The starting design was a helical minibinder of 76 residues, modelled with its second and third helices lying against the tRNA threonylcarbamoyladenosine biosynthesis protein TsaE from Alphaproteobacteria. All structures and effects on binding described here were predicted computationally, and none was measured in a laboratory.

Target sequence: MTQAPASLTLSLPDAEATTALGEALSERLTPGDVLLLDGPIGSGKTHLARAMIHAALAREGRFEDVPSPTFTLVQVYDTAEFEIWHADLYRLGHPQEVIELGLDDAMQNAVCLIEWPDRLGDLTPQGALHFTWQAEGEGRALTLTGPAKRLAELADHPQIRTLLKP

Starting binder sequence: GRREFEEAVARAERSLERIEEELAERPESFALRFAVLRVYIEARKLRKEGPGDEEAERVYERAQRVHRELAREYPQ

Folding the sequences together gives this model.
């Protein structure tokens, strides 16, 4: 019996909520997590990714600048337990470049935060967490889709629970 | 082996030097940015999987610095 993909919808009324979500998600990252950040320019996807990275580094006493990878395609951050790859694929010329950069391997062995994920095409891994932003008033609604077990682990986090839409 | 590792480190360093010279003339070139990224990824591998070489560490740190500065200079 094939398990249907699960879904969570979160309310993000302001940037502070996005930061809080990033901090909470950061506490639950494990190697092999691939987060596909599918939102338009200005949606908050980069803000979320940077919040996750800042929180992960802060737990190790590190306070680094986390620049957007829009111009550089990929930035990599080493933590004690895993690498975090932050990728912006908007300017990706060809999906084969994913392989040249080792991002395909990183998606199996590291934590990957991928903006503009449709550029992955057929390289998109099964089991990725898909984040889709929608406008909601002056804020955002964020829908997470992915494996039910993984989403249940995330939803169990008290801060994430407070953001769930009824 | 050791010889092959040292040759790979030297190649990465020479590539980075040439790319930096070209970047001075064409700082917004996507091809050069992609070339820096490839050298940075290779230098990361050499640093992590190699025998703990001081030259490999210096090349990695240089590649990382160049790569990070490109993100700050050309964020769009």
């Amino acid at each position: 019996m094939t398990q249907a993909p699960a879904s969570l919808t979160l309310s993000l009324p302001d940037a502070e909520a996005t930061t809080a979500l990033g901090e909470a998600l950061s506490e639950r990252l494990t190697p092999g997590d691939v987060l596909l950040l599918d939102g338009p320019i200005g949606s908050g996807k980069t803000h979320l990714a940077r919040a996750m990275i800042h929180a992960a580094l802060a737990r190790e006493g590190r306070f680094e600048d986390v620049p957007s990878p829009t111009f550089t395609l990929v930035q990599v951050y080493d933590t004690a337990e895993f690498e975090i790859w932050h990728a912006d694929l908007y300017r990706l010329g060809h999906p084969q470049e994913v392989i040249e950069l080792g991002l395909d391997d990183a998606m199996q062995n590291a934590v990957c935060l991928i903006e503009w994920p449709d550029r992955l095409g057929d390289l998109t891994p099964q089991g990725a967490l898909h984040f889709t932003w929608q406008a909601e008033g002056e804020g955002r609604a964020l829908t997470l889709t992915g494996p039910a077990k993984r989403l249940a682990e995330l939803a169990d986090h008290p801060q994430i629970r407070t953001l769930l839409k009824p | 082996g050791r010889r092959e590792f040292e040759e790979a480190v030297a190649r990465a360093e020479r590539s980075l030097e040439r790319i930096e010279e070209e970047l001075a003339e064409r700082p917004e070139s996507f091809a050069l940015r992609f070339a820096v990224l490839r050298v940075y990824i290779e230098a990361r591998k050499l640093r992590k999987e190699g025998p703990g070489d001081e030259e490999a560490e210096r090349v990695y740190e240089r590649a990382q610095r160049v790569h990070r500065e490109l993100a700050r200079e050309y964020p769009q």

Along helix 2, binder F30, F34, L37 and I41 covered a largely hydrophobic surface that included target L73, V74, W85 and L101. Further along, binder R44 formed salt bridges with target D78 and E83, and binder K48 with E83. From helix 3, H67 hydrogen-bonded to target Q75 and the V74 backbone. Each trial modified the template, the best design up to that point.

In the first trial, H67->N left computed binding about the same. Asparagine, a compact polar residue like histidine, kept the contact with target T72 and the hydrogen bond to the V74 backbone, which probably explains the tolerance. The template was retained.

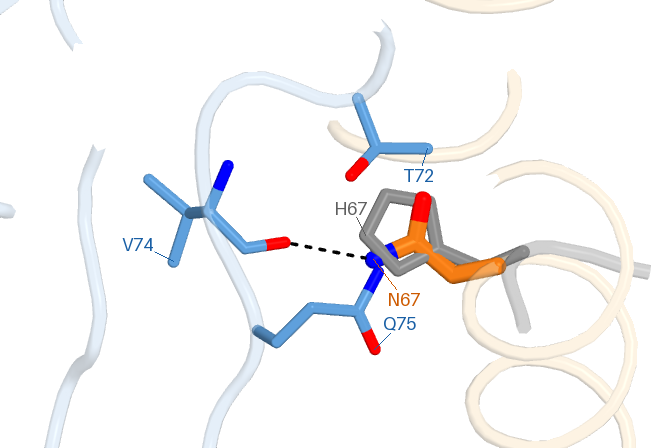
H67->N beside target T72, V74 and Q75, with the old side chain gray, the new one orange and target residues blue. In every panel, a dashed line is a polar contact in that particular model; a bond that most other predictions lack is treated as absent in the text.

With P27->Y/I41->Y/L70->W/A71->N, computed binding went down sharply. The variant could not be placed reliably on the target. Binder I41 had rested against target W85 and binder A71 against target P67, so larger side chains may have crowded these sites, but no single substitution could be blamed.

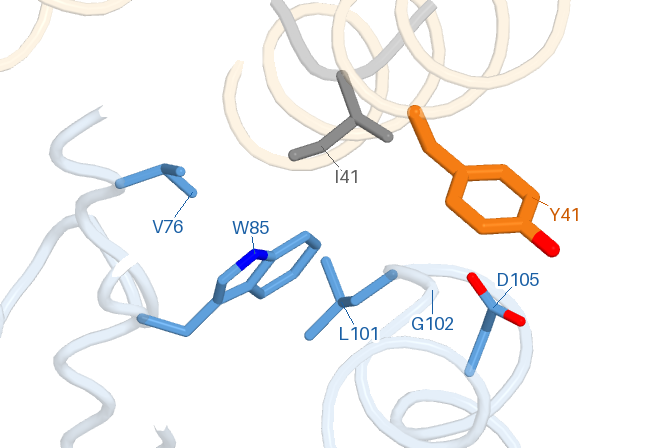
I41->Y among target V76, W85, L101, G102 and D105.

F34->N/Y40->V/R44->Y/R68->L also sent computed binding far down. No dependable pose emerged, although the likely costs could be read from the template: the set removed a ring covering target L73 and L101, and two arginines paired with target E64, D78 and E83.

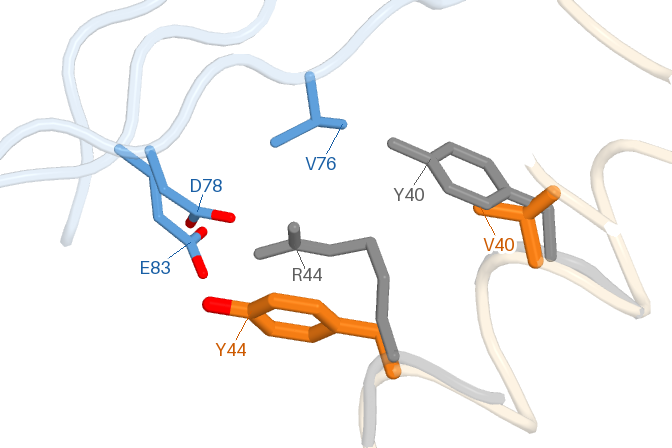
R44->Y/Y40->V laid onto the template's pose, near target V76, D78 and E83.

The single substitution R44->E brought computed binding down steeply. Arginine had lain across target V76 and paired with D78 and E83, whereas glutamate put a negative charge beside both carboxylates. Attraction had presumably become repulsion.

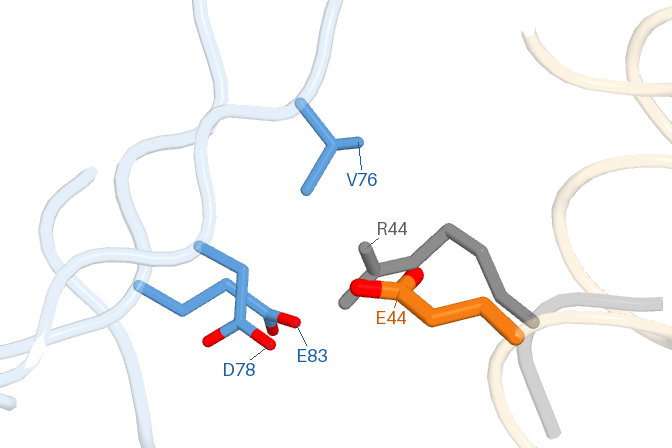
R44->E beside target V76, D78 and E83.

Computed binding went far down with F30->W/F34->G/L37->Y/P75->L. Glycine gave up the contacts of binder F34 with target L73, E97 and L101, and the tryptophan met target F71 instead of L73 and R91. The tyrosine gained a hydrogen bond to the target L101 backbone but also left L73. Uncovering that leucine was a plausible shared cause.

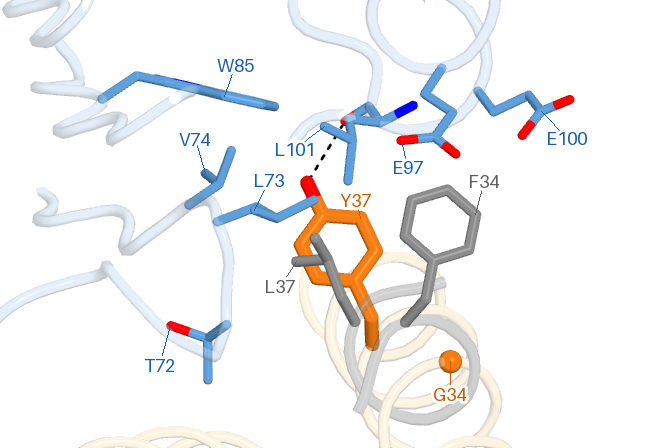
L37->Y/F34->G near target L73, V74, E97 and L101.

After L37->A, computed binding went up. Leucine had contacted target L73, V74 and L101, while alanine only grazed T72 and L101. Elsewhere, binder F34 and R38 gained contact with target E100, and binder K48 paired with target D78, although helix 3 lost its hydrogen bonds to target Q75 and its salt bridge to E64. The smaller side chain may have let helix 2 settle more favorably. This variant became the template.

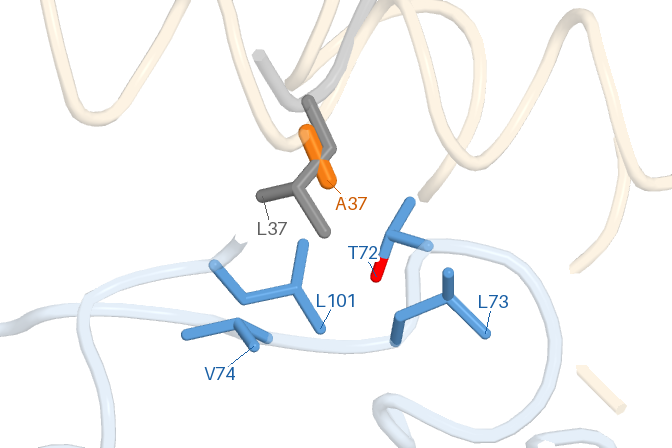
L37->A facing target T72, L73, V74 and L101.

On the new template, E20->M/E21->R/E54->P/H67->Y lowered computed binding. Of these positions, only 67 steadily touched the target. Tyrosine kept the hydrogen bond to the target V74 backbone and added one to that of T72, so the contacts did not explain the decline.

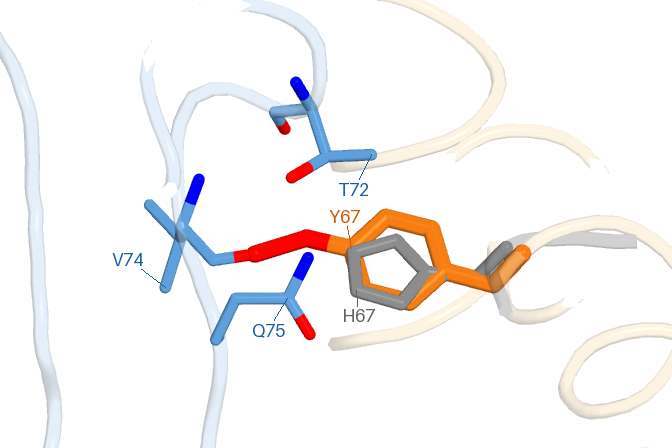
H67->Y beside target T72, V74 and Q75.

Computed binding also went down with E28->R/E61->R/Q64->H/H67->R. Binder position 28 still met target F71, and positions 61 and 64 made no lasting contact. Binder R67 hydrogen-bonded to target Q75 but lost the histidine's hold on T72 and the V74 backbone, a possible cause that was not tested alone.

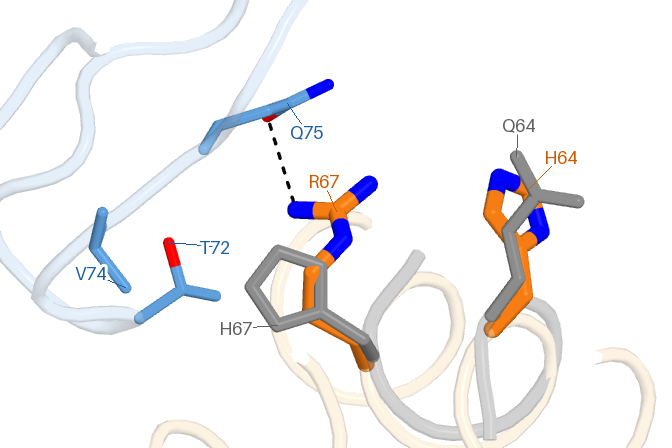
H67->R/Q64->H near target T72, V74 and Q75.

K48->L/R68->E/L70->E/Q76->G produced a large fall in computed binding. The lysine's salt bridges to target D78 and E83 disappeared, as did the contact of binder L70 with target F71. Binder R68 already lacked a steady partner in this template. The lost contacts and a more negative binder near an acidic surface may both have contributed.

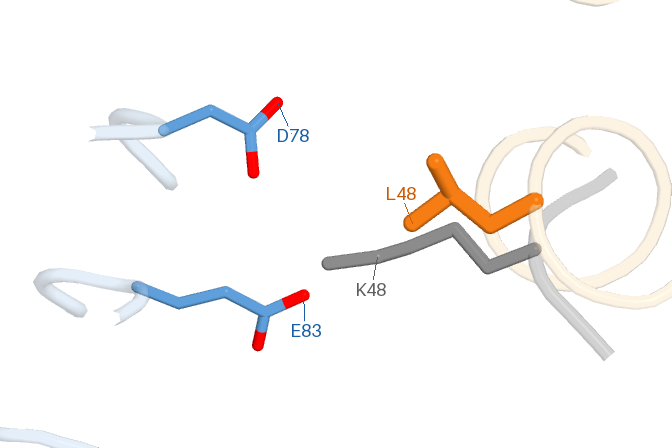
K48->L opposite target D78 and E83.

Computed binding held roughly level with F34->Y. The ring still covered target L73, E97 and L101, and its hydroxyl formed a hydrogen bond with E100. That bond brought no evident benefit, suggesting that the ring itself did most of the work. The template kept phenylalanine.

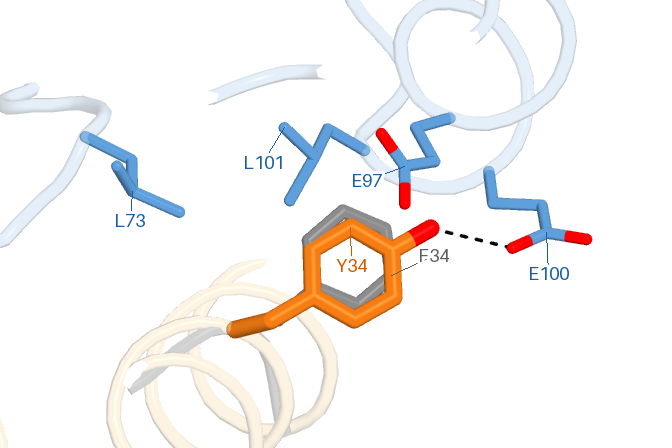
F34->Y against target L73, E97, E100 and L101.

R44->F took computed binding down. Phenylalanine lay against target V76, D78 and E83 but could form no salt bridges. Together with the earlier glutamate result, this implied that the site favored positive charge over bulk alone.

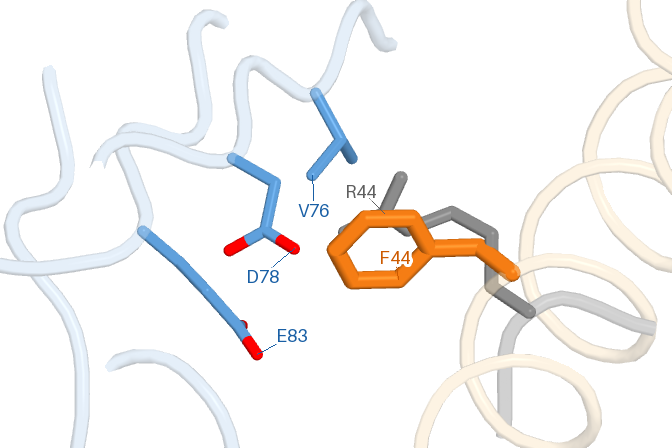
R44->F beside target V76, D78 and E83.

With E28->G/R33->E/A37->L/Y40->I, computed binding dropped far below that of the template. The pose was too uncertain to interpret. Binder R33 had hydrogen-bonded to the backbone of target T70 and F71, a donor role that glutamate cannot fill, even if its charge might suit nearby target R91. The set also reversed the favorable alanine substitution, so several causes were possible.

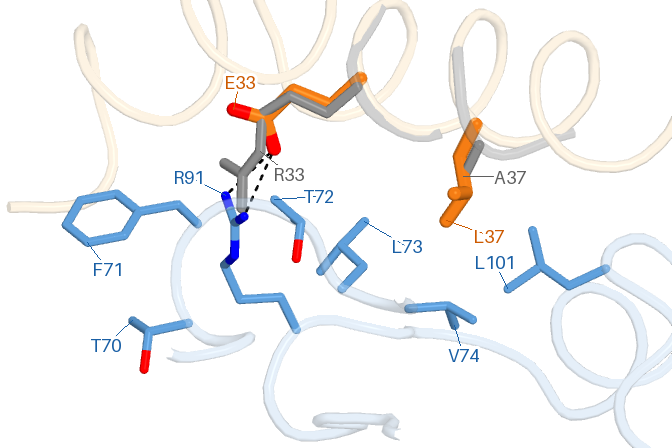
R33->E/A37->L near target T70, F71, L73, R91 and L101.

Tested alone, H67->Y moved computed binding down. Tyrosine retained the contacts with target T72 and Q75 and the hydrogen bond to the V74 backbone, leaving no obvious explanation. Since asparagine had been tolerated and the arginine-containing set had not, the site may prefer a compact side chain.

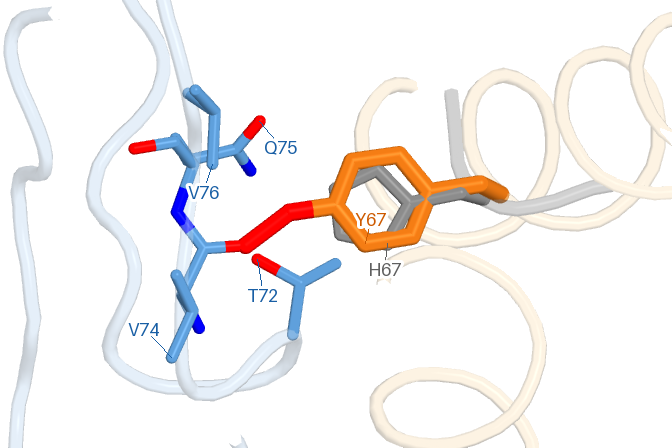
H67->Y alongside target T72, V74, Q75 and V76.

I41->E drove computed binding down sharply. Both side chains touched target W85, so the difference probably lay in their chemistry: a carboxylate on this hydrophobic surface would shed water without gaining a compensating partner.

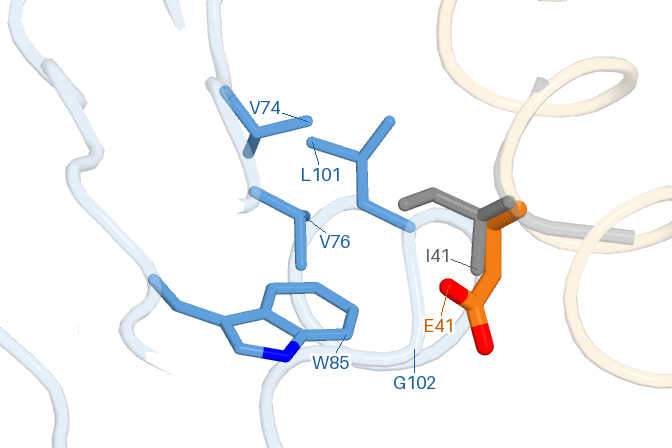
I41->E among target V74, V76, W85, L101 and G102.

Computed binding went up with E28->R/E54->P/R65->E/Y74->F. Binder positions 28 and 74 contacted target F71 both before and after, while 54 and 65 had no steady partners, so the contacts did not account for the gain. Phenylalanine may have suited the target's aromatic ring better, but no trial isolated it. All four substitutions entered the template.

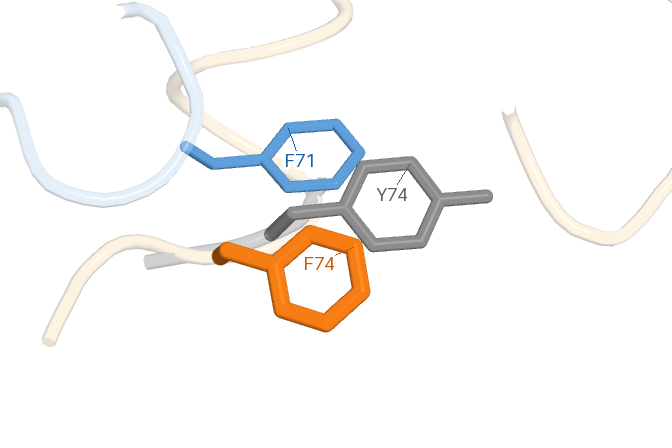
Binder Y74->F next to target F71.

F34->I/Y40->F/I41->Y/F74->M pushed computed binding far down. Binder I34 reached only target L73, abandoning E97, E100 and L101, and binder F40 no longer held target V76. Methionine stayed on target F71, while binder Y41 added contacts with target L101 and G102 and a hydrogen bond to D105. These additions apparently could not offset the losses, or the larger ring itself displaced the helix.

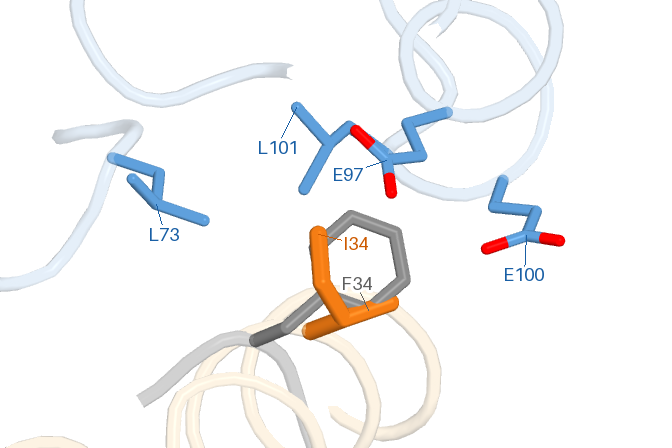
F34->I facing target L73, E97, E100 and L101.

The best design overall therefore carried E28->R/L37->A/E54->P/R65->E/Y74->F. Its computed binding was far above that of the starting design, and its interface was predicted with confidence.

Final binder sequence: GRREFEEAVARAERSLERIEEELAERPRSFALRFAVARVYIEARKLRKEGPGDPEAERVYERAQEVHRELAREFPQ

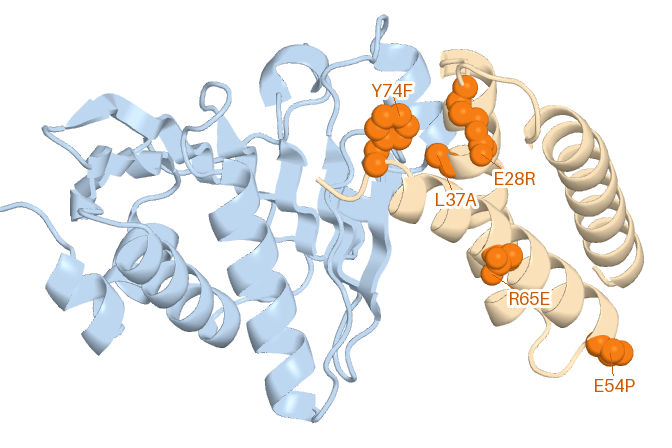
The final complex, with the target pale blue, the binder pale orange and side chains that differ from the start as orange spheres.

Taken together, the predictions favored a binder whose second helix matched the changing chemistry of the TsaE surface. Over the hydrophobic region of target L73, L101 and W85, this meant phenylalanine at binder position 30, phenylalanine or tyrosine at 34, a small residue such as alanine at 37, and a nonpolar one such as isoleucine at 41. Opposite target D78 and E83, it meant positive charge at 44 and, less certainly, at 48. A compact hydrogen-bonding residue at binder position 67 suited the target V74 backbone, while binder R28, R33, L70 and F74 surrounded target F71, although their separate contributions remained untested. The clearest things to avoid, as modelled, were glutamate at 41 or 44, loss of the positive charge at 44, and tyrosine at 67.